Student: The target is an antitoxin VbhA domain-containing protein from an unclassified Hymenobacter, possibly just one domain of it. Its site is mostly helical, with some loop residues, and the binder is a 94-residue minibinder.

Target sequence: MASPEFTPFPPDLPPAERQARLKRQSHVTWGVAIATIAGAAPSPIVLDALQGYIDGEQSLEDLMALYNPSEADTQALAATVRREKFTR

Starting binder: SPNVLEVIRLFLKVLGGLFASPEGRKEVLERIKDPEKRKELFKEIRDRLKEELQKNLGMSEERAEKVADGIEKYIRRHEEDFVAFLIDFIKKFD

Here is the predicted structure of the unmutated complex.
Amino acid sequence: MASPEFTPFPPDLPPAERQARLKRQSHVTWGVAIATIAGAAPSPIVLDALQGYIDGEQSLEDLMALYNPSEADTQALAATVRREKFTR
Amino acid sequence: SPNVLEVIRLFLKVLGGLFASPEGRKEVLERIKDPEKRKELFKEIRDRLKEELQKNLGMSEERAEKVADGIEKYIRRHEEDFVAFLIDFIKKFD
């Protein structure tokens, strides 16, 4: 089973940020592996969003908003936009 | 076929159930130290995920069983990496 290929980290990335990105990449890699076994293949749009999460440019909530939104997901997205100042 | 993000959500839901309480988090950390309890934990994660795949994605019993078996085999093949992932993920629940 092939892992998705994500962008190599910049060579001069601060060590603390490199470690944080490595952890997020590990989380994504496990999630994608599980989904692949379940028969799902990530689209280019999903892969770009996962890259953004690894890079710290997107939150987990932003990723879930890409999933076909239901009425509840639409409300969750609106709440996420309002919370952007307080996301941790 | 299922959406990648939906499967990831179900996986996170299973982990969240195990890590929801301080007692649950402590229990998981203790179980992963013992090889036999660790195997039981992986099977529990597999069983819970199988249930979610059937319940929330409508996967047939036969397919969910095969998928769950594949997931458990993948976890066991990468056992130490998965243990490290669990430890790291537990820290995010505090």

Tutor: Every structure and outcome here is computed rather than measured, from comparisons of modelled interfaces. Each mutant is built on the best design so far, the incumbent, and judged against it.

Student: Rank F11W against the starting binder: which binds more strongly?

Tutor: The mutant is predicted to be stronger and becomes the incumbent. Both rings at this helix 1 position rest against target I34. The larger indole may cover that nonpolar patch more fully.

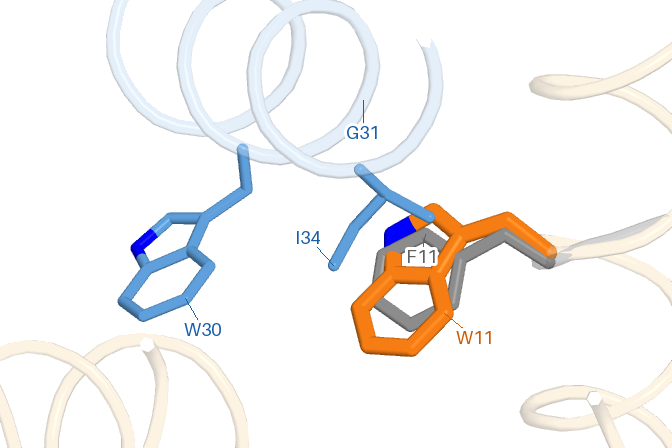
F11W beside target W30, G31 and I34, with the old side chain gray, the new one orange and target residues blue. Only one of the repeated predictions is pictured each time, with dashes for its possible hydrogen bonds; a bond that most other predictions lack is treated as absent in the text.

Student: Does L49F with F85W bind more tightly than the incumbent?

Tutor: No, less tightly in the model. In helix 3, F49 settles against target I34, which leucine only grazes. In helix 5, W85 adds target S26 to its contacts with H27 and W30. The extra bulk may fit poorly, but neither swap can be blamed alone.

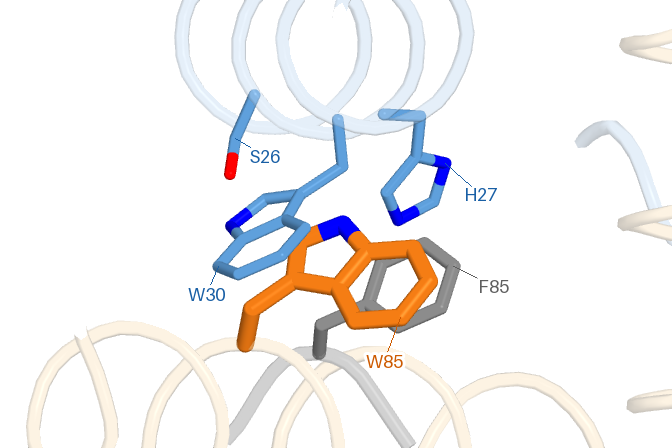
F85W with target S26, H27 and W30.

Student: Should I prioritize Y74W when choosing binders to make?

Tutor: No particular reason; predicted binding is about unchanged. This helix 4 tyrosine already lies against target W30, A33 and I37. Tryptophan also reaches target M1, but the smaller ring seems sufficient, and Y74 stays.

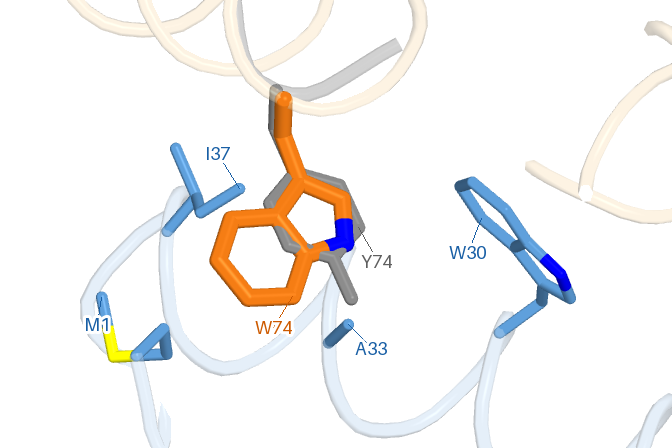
Y74W with target M1, W30, A33 and I37.

Student: Is L5M affinity-enhancing, affinity-reducing or neutral?

Tutor: Neutral, by prediction, so the incumbent stands. Methionine, similar in size and also nonpolar, keeps this helix 1 position against target V46 and Y67. Elsewhere, binder R9 gains a hydrogen bond to the target's M64 backbone, while binder P2 leaves target G39.

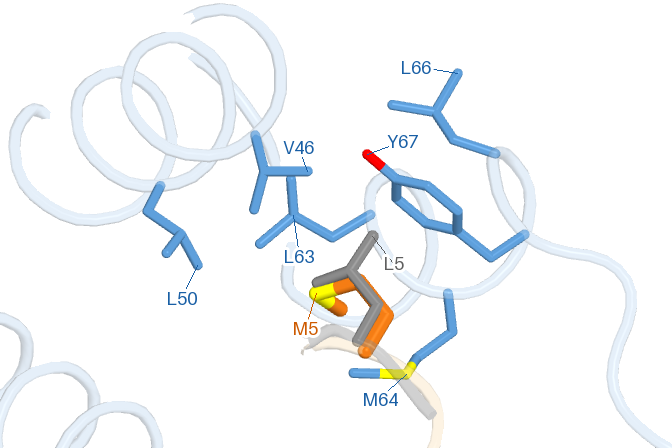
L5M with target V46, Y67 and their neighbors.

Student: Would you keep or drop a mutant with P2R, R9K, H78F and F85V?

Tutor: Either way; computed binding hardly shifts, so the incumbent stays. Loop residue 2 moves from target G39 to A40, and K9 in helix 1 retains target M64 and L77. Loop residue F78 still meets target W30, and V85 still meets target H27 and W30. Binder I75 and D81 also engage that tryptophan, D81 by a hydrogen bond, without net benefit.

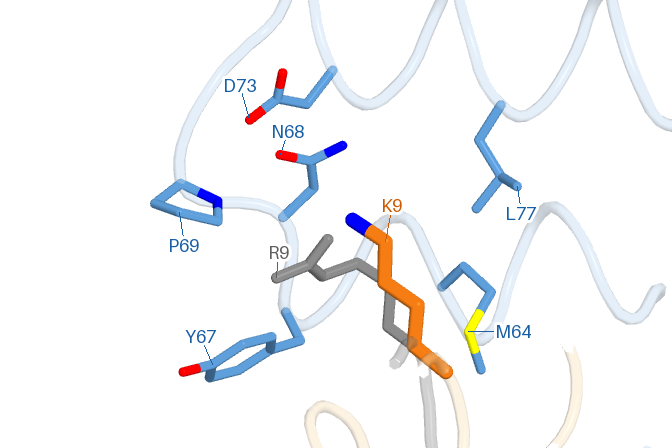
R9K with target M64, L77 and nearby residues.

Student: Which binds more strongly, D88E or the incumbent?

Tutor: Neither; they look equivalent in the model, and D88 stays. The longer acid in helix 5 exchanges a hydrogen bond to target H27 for a salt bridge with target K23, plausibly an even trade.

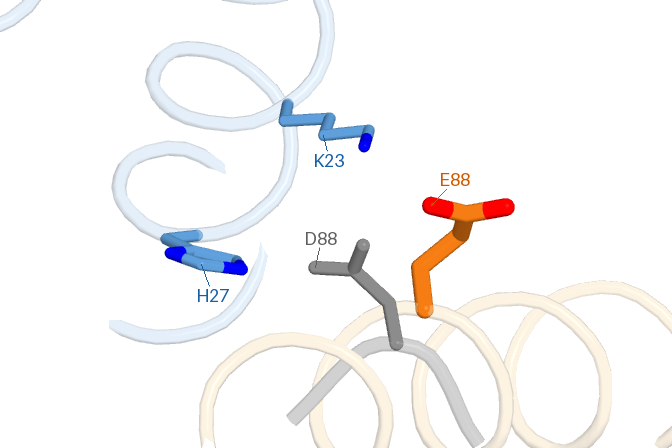
D88E with target K23 and H27.

Student: Does N3M with F93L bind more tightly?

Tutor: No, it is predicted to bind far less tightly. Loop residue 3 makes fuller contact with target A40, while binder P2 loses target G39. Position 93 in helix 5 has no lasting target contact before or after. These small changes don't explain so large a fall.

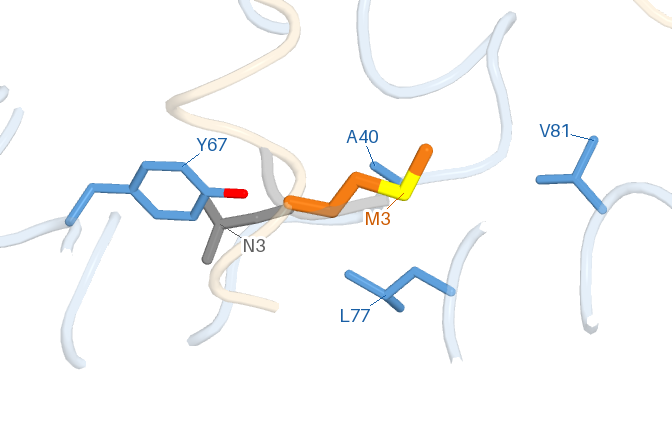
N3M with target A40, Y67, L77 and V81.

Student: Should I prioritize F89T with K92Q?

Tutor: No, deprioritize it; expected binding falls. In helix 5, T89 replaces ring contact with a hydrogen bond to target H27, and residue 92 moves from that histidine to target K23. Binder L12 also loses target L60, though binder P2 and I8 gain contacts. Reduced nonpolar cover of the histidine may matter, but the swaps aren't separated.

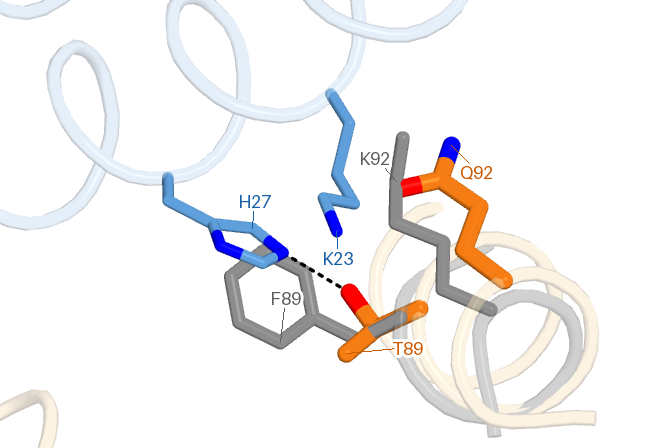
F89T and K92Q with target K23 and H27.

Student: How would you classify I8T?

Tutor: Strongly affinity-reducing, by prediction. I8 in helix 1 sits against target G31, which threonine hardly reaches, and binder P2 and L12 lose target G39 and L60, respectively. Glycine leaves a hollow on a helix surface, and a smaller, polar side chain probably fills it poorly.

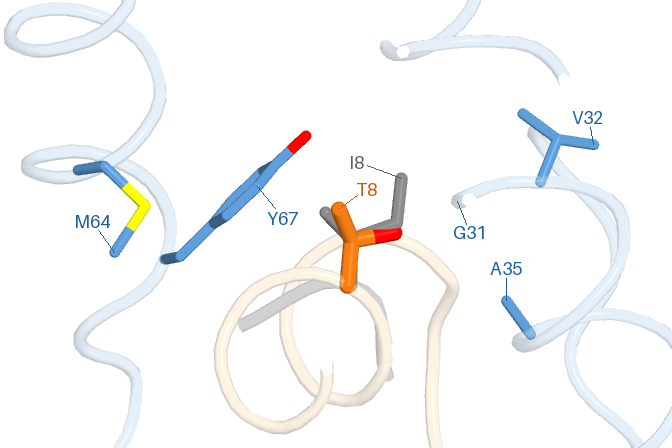
I8T with target G31, V32 and A35.

Student: Would you keep R63S or drop it?

Tutor: Either way; modelled binding stays about level, and R63 remains. This helix 4 arginine donates a hydrogen bond to the target's A38 backbone, whereas serine makes no persistent contact. That bond appears dispensable, perhaps because water can replace it.

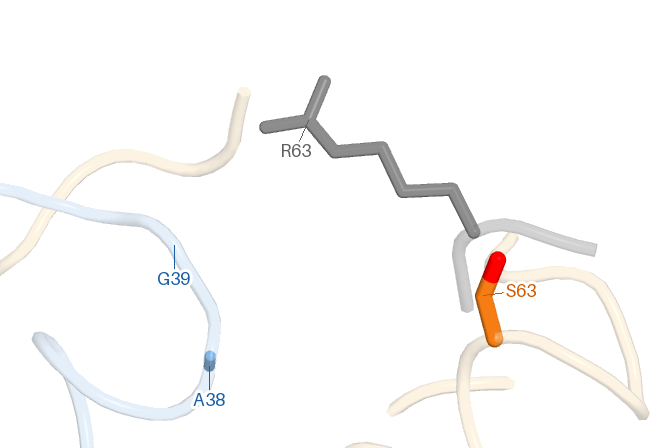
R63S with target A38 and G39.

Student: Rank V4T with F89M against the incumbent.

Tutor: The mutant is predicted to bind more strongly, so both swaps join F11W. In helix 1, T4 keeps valine's contacts with target P42 and V46, gives up A35, and now hydrogen-bonds to the backbone of A40 and A41. Threonine resembles valine in shape but offers that loop a hydroxyl. M89 stays against target H27. The new bonds are a plausible cause, though either swap could contribute.

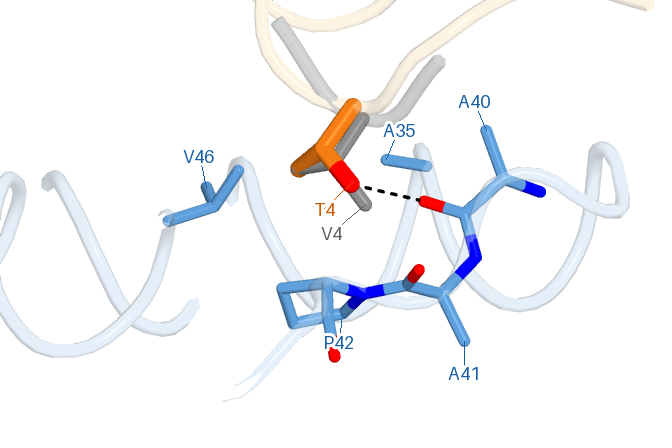
V4T with target A35, A40, A41, P42 and V46.

Student: Does V67M with F82Y bind more tightly than this incumbent?

Tutor: No, far less tightly in the prediction. Residue 67 in helix 4 still meets target A38, and residue 82 in helix 5 still meets target W30. Binder W11 gains target W30 and G31, while binder V7 loses target I34. A longer chain or added hydroxyl might disturb the fit, but the contacts don't settle it.

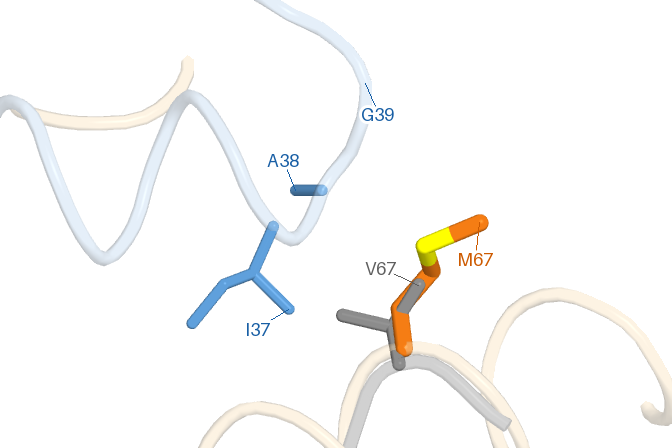
V67M with target I37, A38 and G39.

Student: Does E6Y deserve priority?

Tutor: Not particularly; computed binding is much the same, so E6 stays. Neither side chain at this helix 1 position holds a target contact. Binder S1 picks up target A40 and a backbone hydrogen bond with A41, while binder V7 loses target A38.

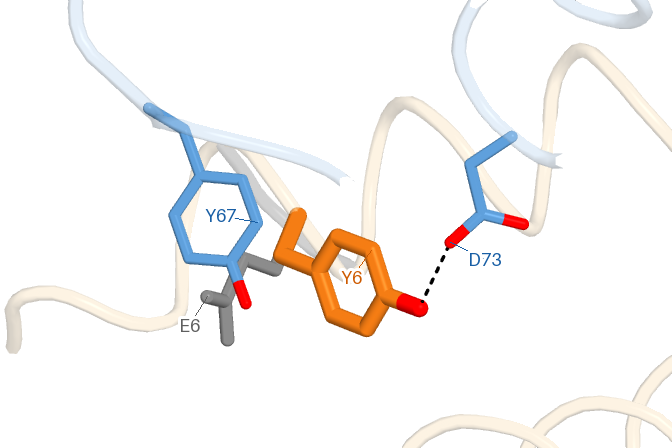
E6Y with target Y67 and D73.

Student: Classify L49K for me.

Tutor: Sharply affinity-reducing in the model. Both side chains only brush target I34, yet binder D88 and K92 lose their contacts with target H27. Leucine may support the binder's own core, where burying a charge would be costly.

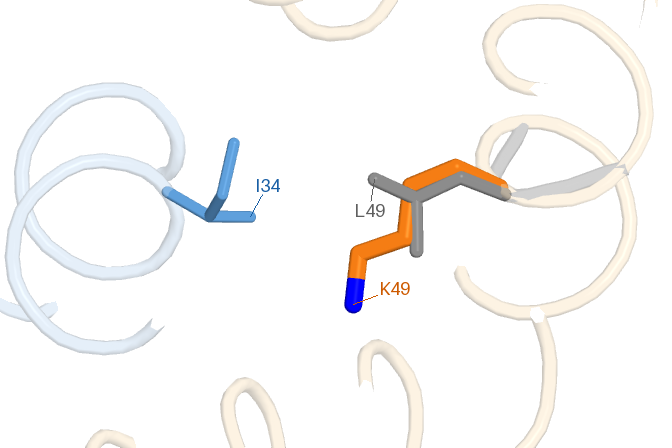
L49K with target I34.

Student: Keep or drop the combination of N3Y, L49M, F82L and F85L?

Tutor: Drop it; predicted binding suffers. Y3 reaches target L77, and M49 still only skims target I34. Both leucines retain target W30, with L85 also keeping H27 and adding S26. Binder S1 and I8 gain contacts, but V7, L12 and I71 lose target A38, L60 and I37, respectively. Looser nonpolar packing could be responsible, with no single swap implicated.

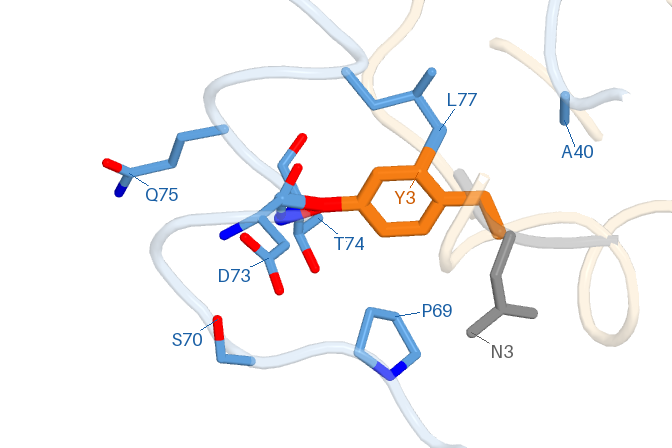
N3Y with target A40, L77 and nearby residues.

Student: How does a mutant with L5F, L12I, E62K and G70A rank against the incumbent?

Tutor: It appears stronger in the prediction, and all four swaps carry forward. F5 keeps target V46, M64 and Y67 and adds A49, L50 and L63. In helix 1, residue 12 switches from target L60 to H27. In helix 4, residue 62 still lacks a stable target contact, and residue 70 only grazes target I37. Other contacts shift too, including loss of binder T4's bond to target A41. A ring filling the hydrophobic pocket is an attractive explanation, since methionine there is neutral, but L5F is never tested alone.

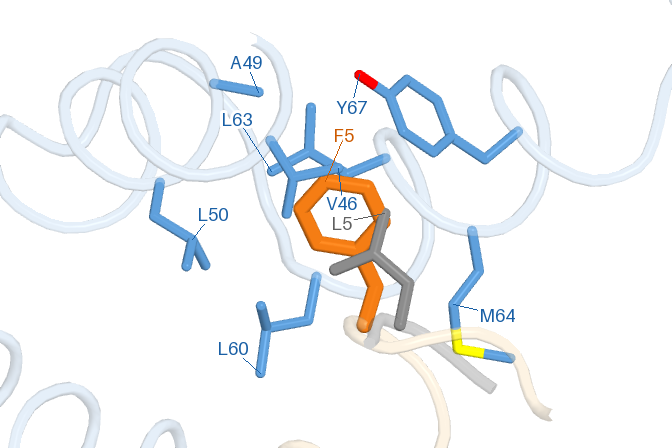
L5F with target V46, A49, L50, L63, M64 and Y67.

Student: Which design is best overall?

Tutor: This incumbent, predicted to bind far better than the start, with a confidently modelled interface. It carries V4T, L5F, F11W, L12I, E62K, G70A and F89M.

Final binder: SPNTFEVIRLWIKVLGGLFASPEGRKEVLERIKDPEKRKELFKEIRDRLKEELQKNLGMSEKRAEKVADAIEKYIRRHEEDFVAFLIDMIKKFD

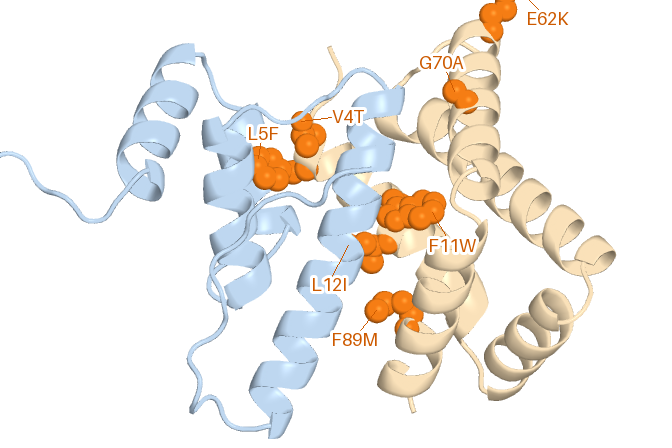
The final complex, with the target pale blue, the binder pale orange and side chains that differ from the start as orange spheres.

Student: What does this target want from a binder?

Tutor: The predictions favor a largely nonpolar face on helix 1: tryptophan at 11 over target W30, G31 and I34, and isoleucine at 8 against target G31. Single swaps support both choices. Phenylalanine at 5 in the pocket around target L50, and threonine at 4 bonding to the target's loop backbone, are favored only as parts of combinations.

Helices 4 and 5 complete the modelled interface. Aliphatic V67 and I71 cover target I34, I37 and A38, aromatic Y74, F82 and F85 surround target W30, and nonpolar M89 lies against target K23 and H27. The polar contacts at binder 63 and 88 look negotiable.

The predictions disfavor threonine at 8 and lysine at 49, and suggest caution with combinations that alter 3, 67 or 82 or make 89 polar. They favor preserving the nonpolar fit over simply adding bulk or contacts.